# Editing a nanobody against a Borreliaceae Orf3-like protein

The starting design is a 117-residue nanobody, modelled against a helical surface of an Orf3-like protein from Borreliaceae. The target sequence may be just one domain of that protein.

Target: MQVSKNMIVLNDREKGLMSISQEEEYENYKFALRKSIINDIENKIQIMEILYNIKTKNLYLIDGYKSFEAFINKFLIKKTQAYSYLKIYEHVLRGDLSINDIKQRGVVDVYKSIKSNEVTSQKSKKKPINTVAFST

Starting nanobody: QVQLQESGGGLVQPGGSLRLSCAASGSTISNYDVGWYRQAPGKQREPVAISGRLGLEIYAEPVKGRFTISRDNAQNKVYLQMNSLKPEDTAVYYCWLENPLIKTSSWGQGTQVTVSS

Computed backbone of the complex, before any changes:
């Protein structure tokens, strides 16, 4: 909520009271947004790991699917999204990309960066990835 | 059914440091968001820091660069390293844990941190 500068003459205390309530609400929403974004990123990384393992271990054959593409057609996952997720996860496993890189830039920008590097060299070498013994 | 117990609070001078610990029992913390909230006298409880299940971290703006959250899934513990403490950091600090899928939360009893010159 914003108070119009020309609507009401409030004393400084009344102004502060109204501002503080809106400011607190805004800070709470900003924190909640960041938390929701973190949860979304972590869920996406888990989906990437799941898809990677289903594909590389041919687990889709257990249900009689003849290919990984046949498997993903039966789920609510677009083929382009599935393959972009596989590519990202491969770079995480190789140590070219960290989970924090994905947090800072988002999945779309990270994927675009990977495709760019296939044409021109761009490296982040500073951290060995201690990734990720995700057994969950 | 997770039970949380905080420790490490106390009285410290401005600029000092404290390390809070939270021991969890009843379940492993590996599948939960974990974190710390605080409540100063006369104020609402507010978030301080959260660590997601994969270790991504979020900090409230007033504590960025000064506080560091960490978790130890093997020992079932959550920590908050608090450096460069200010009088404004005086509060009861609560350990917090939430299942991010069903949004059920558990809270500790709180530990007092007092920063006083």
């Amino acid at each position: 909520m914003q108070v119009s500068k020309n609507m009401i003459v409030l004393n400084d205390r009344e102004k502060g009271l109204m501002s503080i309530s809106q400011e607190e609400e805004y800070e709470n929403y900003k924190f909640a947004l960041r938390k929701s974004i973190i949860n979304d990123i972590e869920n996406k990384i888990q989906i990437m790991e799941i898809l990677y393992n289903i594909k590389t271990k041919n687990l889709y054959l257990i249900d009689g699917y003849k290919s990984f593409e046949a498997f993903i057609n039966k789920f609510l996952i677009k083929k382009t999204q599935a393959y972009s997720y596989l590519k990202i996860y491969e770079h995480v496993l190789r140590g070219d990309l960290s989970i924090n890189d994905i947090k800072q830039r988002g999945v779309v920008d990270v994927y675009k960066s990977i495709k760019s590097n296939e044409v021109t060299s761009q490296k982040s070498k500073k951290k060995p990835i201690n990734t990720v013994a995700f057994s969950t | 059914q997770v039970q949380l117990q905080e420790s490490g609070g106390g009285l410290v001078q401005p600029g000092g440091s404290l390390r809070l610990s939270c021991a969890a029992s009843g379940s492993t913390i590996s599948n939960y968001d974990v974190g710390w909230y605080r409540q100063a006298p006369g104020k609402q409880r507010e978030p301080v820091a959260i660590s997601g299940r994969l270790g991504l971290e979020i900090y409230a703006e007033p504590v960025k660069g000064r506080f560091t959250i960490s978790r130890d899934n093997a020992q079932n513990k959550v920590y908050l390293q608090m450096n460069s403490l200010k009088p404004e950091d005086t509060a009861v600090y609560y350990c917090w844990l939430e299942n991010p899928l069903i949004k059920t939360s558990s809270w500790g009893q709180g530990t007092q941190v007092t920063v006083s010159s």

Numbering runs sequentially along each chain, not by an antibody scheme. Every structure here, and every gain or loss in binding, is computed rather than measured.

The nanobody leans mostly on its CDR2 loop. Its R53, L54 and L56 make backbone hydrogen bonds with target E42, and L56 nestles among target I38, I41, I99 and their neighbors. Binder I50 and I58 rest on target F31 and K35, while binder E61 and E98 form salt bridges with target R34 and K35, respectively.

Each candidate edits the working design, the best so far, and is compared with it.

## N31Q, D33S, R53Y and L56N

What happens when CDR1 and CDR2 each take a pair of edits? The candidate ranks far lower, and no reliable complex is predicted. Binder R53 had hydrogen-bonded to target N43, and L56 had filled a largely hydrophobic patch. Polar asparagine may suit that patch poorly, but the four effects cannot be separated.

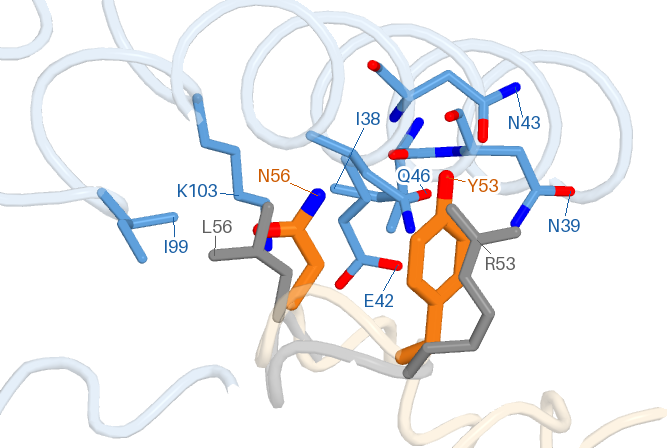
L56N and R53Y on the earlier pose near target I38, E42 and N43, with old side chains gray, new ones orange and target residues blue. Throughout, dashed lines are the polar contacts of just the one model drawn; a bond that most other predictions lack is treated as absent in the text.

## R53A and G55L

How does CDR2 take a shorter side chain at 53 and a larger one at 55? Affinity is expected to fall sharply, and the binder's placement becomes uncertain. Alanine cannot reproduce arginine's hydrogen bond to target N43. Binder G55 only grazed target E42, but may permit a loop shape that leucine resists.

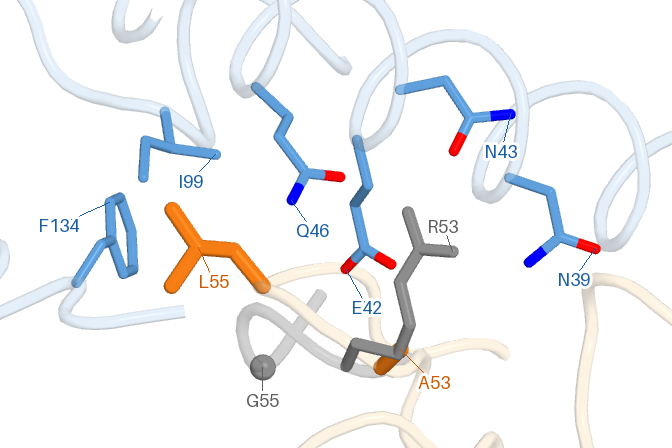
G55L and R53A on the earlier pose, near target E42 and N43.

## L54Y

Does tyrosine suit position 54? This edit is expected to enhance affinity, and it joins the working design. Like leucine, tyrosine keeps the backbone bond to target E42 and lies against E42 and I45. It also reaches Q46 and hydrogen-bonds to E49. Binder R53 settles against target E42, while binder E57 loses its backbone bond to target K103. A ring tipped with a hydroxyl seems well matched to this partly greasy, partly polar stretch.

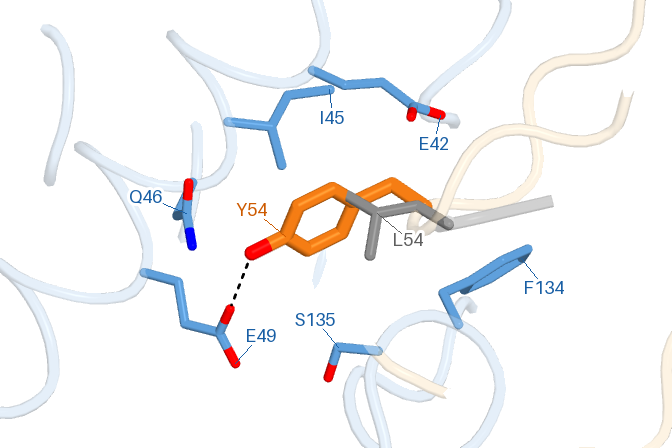
L54Y beside target E42, I45, Q46 and E49.

## Y54F, G55S, L56N and I58V

What about four edits within CDR2? The result is far inferior by the score, with no dependable pose. Phenylalanine lacks the hydroxyl to bond with target E49, serine restricts the backbone at 55, and asparagine and valine offer less hydrophobic surface around target I38. Any of these could contribute.

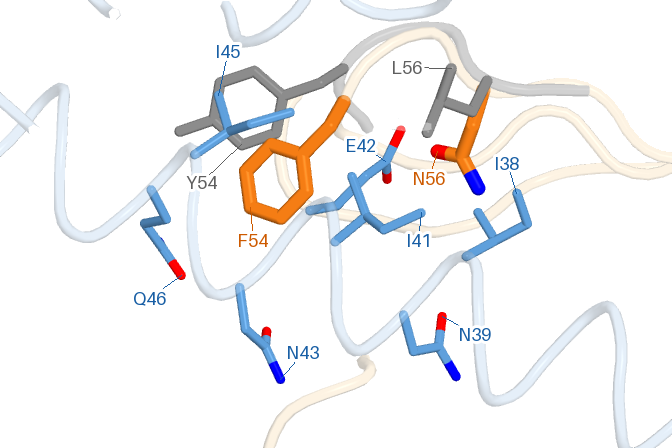
Y54F and L56N on the earlier pose, near target I38, E42 and I45.

## I58D

How does an acid fare near target R34? It ranks lower. Aspartate keeps touching R34 and forms a salt bridge with it, but gives up isoleucine's packing against target F31, K35 and I38. Here the charge pair apparently does not repay the lost cover, so I58 stays.

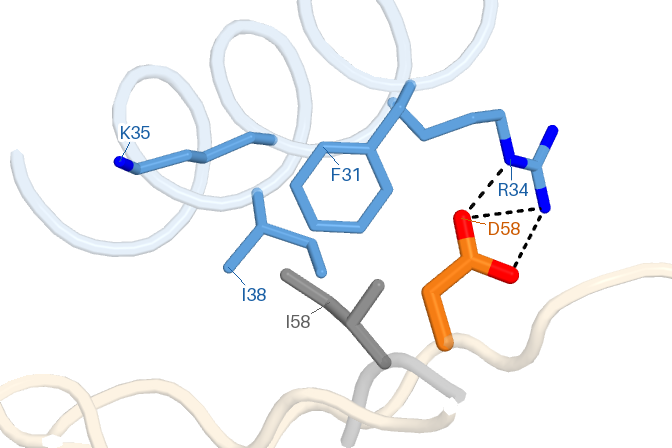
I58D among target F31, R34, K35 and I38.

## Y54L and N99D

What if leucine returns to 54 alongside a new acid in CDR3? The pair is expected to reduce affinity. Leucine touches target F134 but loses Q46 and the bond to E49, and binder position 99 has no lasting contact in either form. Hydrogen bonds appear elsewhere, including binder D33 to target N39, without making up the difference. Losing tyrosine is the likelier cause.

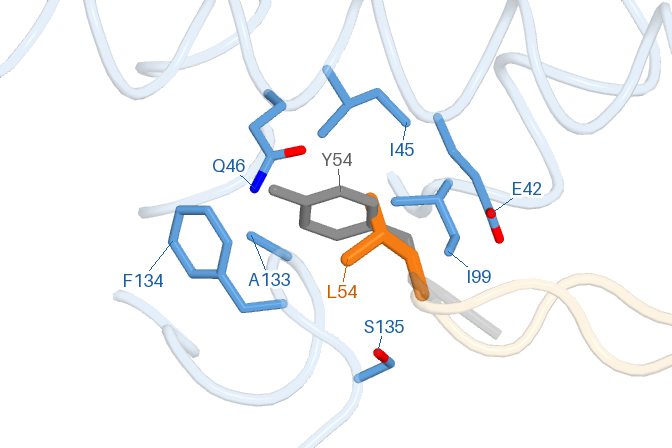
Y54L near target E42, I45, Q46 and F134.

## Y54D

Can a small, charged residue stand in for the tyrosine? The candidate ranks far lower and has no trustworthy placement. Aspartate lacks the ring that covered target I45, and would put negative charge near target E42 and E49. Lost packing and repulsion are both plausible explanations.

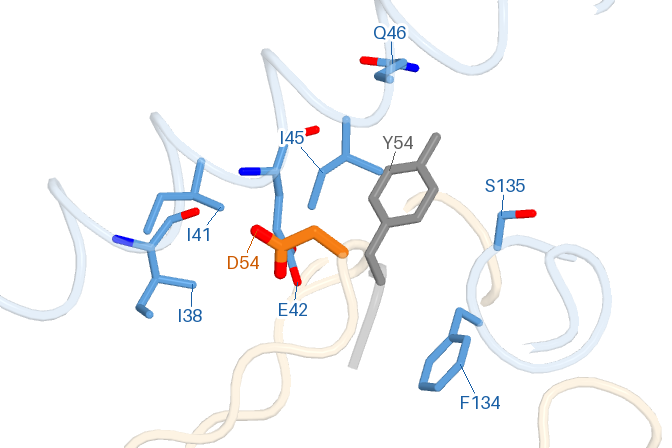
Y54D on the earlier pose, near target E42, I45 and Q46.

## N31D, I50L, L56V and E98R

What comes of editing all three loops together? Predicted affinity drops steeply, and no convincing complex emerges. Binder E98 had paired with target K35, which arginine would tend to repel. Valine shortens the side chain in the I38 patch, leucine reshapes the contact with F31, and binder N31 had no steady partner. No single edit can be blamed.

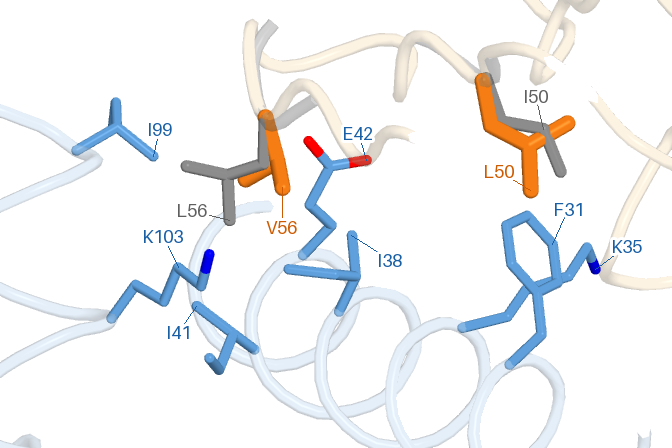
L56V and I50L on the earlier pose, near target F31, K35, I38 and I99.

## S30N and Y54L

How does leucine at 54 do with a CDR1 edit? This combination is inferior by the score. Binder position 30 makes no persistent contact before or after. Leucine holds target E42 and I45 but again loses Q46 and E49, despite a new backbone bond from binder Y59 to target R34. The pattern supports the value of tyrosine's reach.

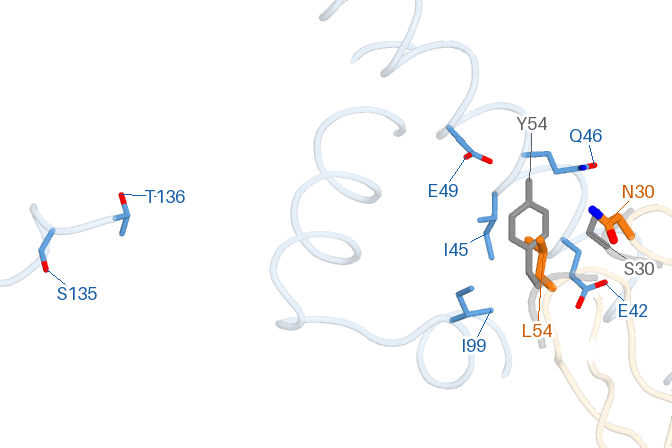
Y54L and S30N, with target E42, I45, Q46 and E49.

## S30A, N31P, Y54H and G55R

What do two edits in CDR1 and two in CDR2 bring? They rank far lower, leaving the pose unresolved. Histidine is shorter than tyrosine and may not reach target E49, while arginine replaces a glycine whose backbone bonded to target E42. Binder positions 30 and 31 had no stable contacts, though proline could distort their loop.

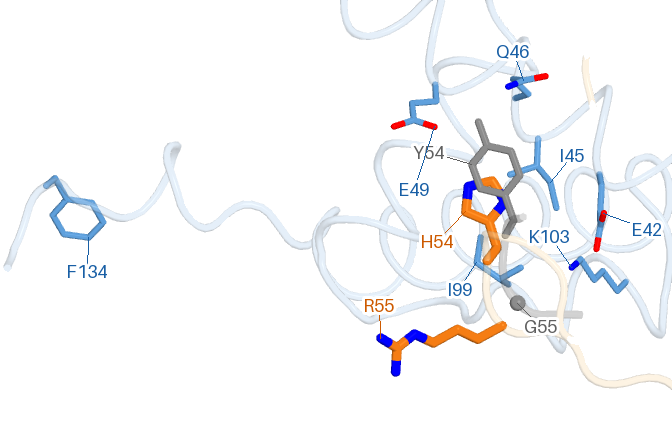
Y54H and G55R near target E42, I45 and E49.

## L101R

Does a positive charge at this CDR3 position matter? The ranking is essentially unchanged, so the edit is not kept. Neither leucine nor arginine engages the target steadily. Binder Y59 gains a backbone bond to target R34, with no evident benefit.

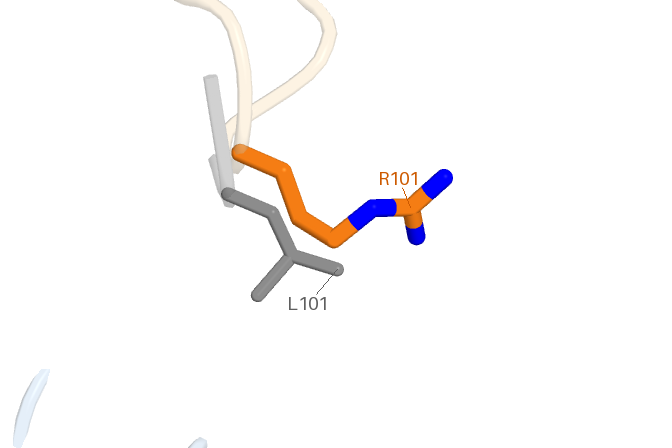
L101R, with no target residue close enough to draw.

## I50W and I58D

What happens when aspartate at 58 comes with tryptophan at 50? The candidate is superior by the score, and both edits enter the working design. W50 keeps isoleucine's contacts with target F31 and K35 and adds I38, while D58 trades its wider packing for the salt bridge to target R34. The pose shifts: binder D33 pairs with target K35, binder D33 and K103 hydrogen-bond to target N39, and binder R53 stops packing against E42.

Since I58D alone ranks lower, tryptophan makes the difference in this pairing, probably by covering surface that aspartate leaves bare. I50W is not tested alone.

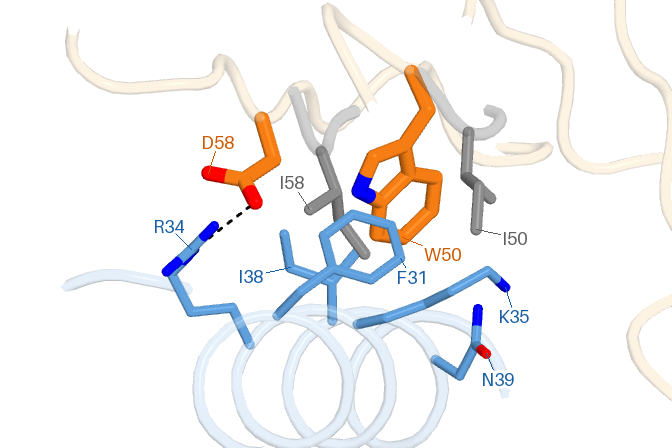
I58D and I50W with target F31, R34, K35, I38 and N39.

## T28S, G52L, R53V and E98G

How does the interface respond to these four replacements? They are expected to reduce affinity greatly, and no credible pose is found. Valine cannot make binder R53's hydrogen bonds to target N43 and Q46, and glycine removes the salt bridge to target K35. Leucine at 52 might also crowd target E42, whereas binder T28 had no regular contact. Their separate effects are unknown.

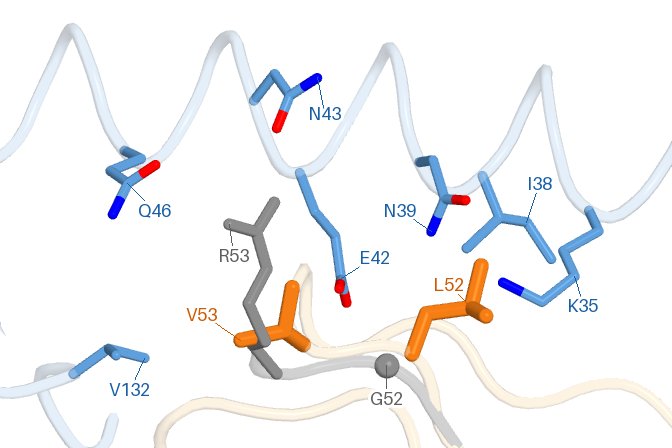
R53V and G52L on the earlier pose, near target E42, N43 and Q46.

## P100T and K103Q

What follows from replacing CDR3's proline and lysine? The candidate ranks far lower. Binder P100 had brushed target N39, and binder K103 had hydrogen-bonded to it despite sitting near the like-charged target K35. Neither replacement keeps a steady contact. Binder D33 also loses K35 and N39, and W50 leaves F31, suggesting that one or both original residues help seat the wider interface.

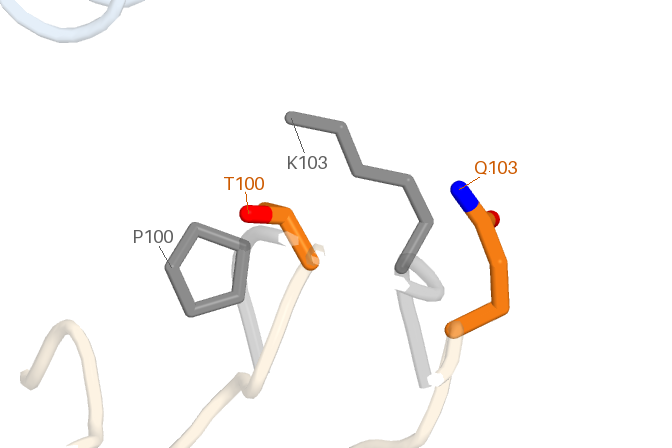
K103Q and P100T, with the old binder laid onto the new pose and no target residue close enough to draw.

## T28S, Y59V, L101R and I102T

What do four edits on the interface's fringes do? Together they rank higher and are carried forward. Binder L101 had only skimmed target N43, the other three had no steady contacts, and none of the replacements makes any. The contacts do not explain the gain, and no one edit earns the credit.

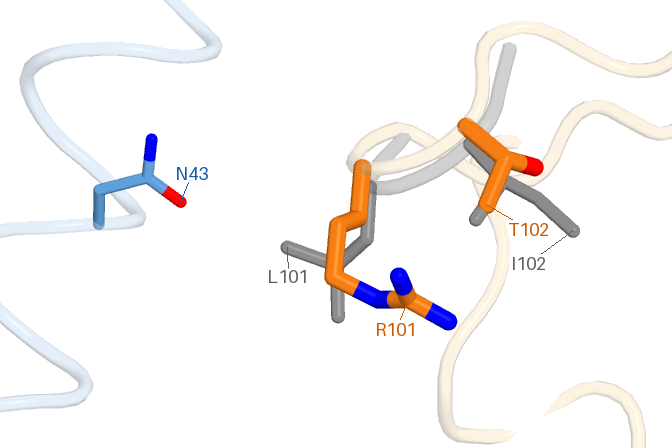
L101R and I102T, with target N43.

## What this target wants

The best design overall carries T28S, I50W, L54Y, I58D, Y59V, L101R and I102T. It ranks far higher than the start, with a confidently predicted interface.

Final nanobody: QVQLQESGGGLVQPGGSLRLSCAASGSSISNYDVGWYRQAPGKQREPVAWSGRYGLEDVAEPVKGRFTISRDNAQNKVYLQMNSLKPEDTAVYYCWLENPRTKTSSWGQGTQVTVSS

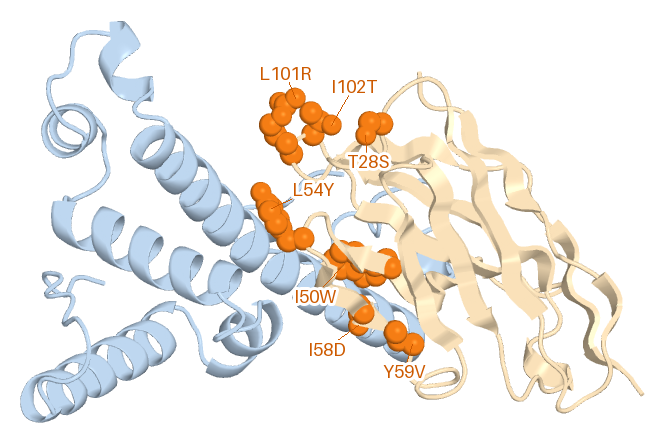
The final complex, target pale blue and binder pale orange, with side chains that differ from the start as orange spheres.

The predictions favor a CDR2 that grips target E42 through backbone bonds from binder residues 53 to 56. Tyrosine at 54 has the clearest support, covering target I45 and bonding to E49. Tryptophan at 50 covers target F31, K35 and I38, and in its company aspartate at 58 pairs well with target R34.

They also favor keeping binder R53 for target N43 and Q46, glycines at 52 and 55, and hydrophobic L56 for the patch around target I38, I41 and I99. Acidic D33 and E98 meet target K35, and binder K103, next to P100's light touch, bonds to target N39. This evidence is weaker, because these positions change only in groups.

The predictions disfavor leucine and especially aspartate at 54, aspartate at 58 without the larger residue at 50, and replacing P100 and K103 together. Every candidate that edits several CDR2 positions between 52 and 56 ranks far lower, so that stretch calls for particular care.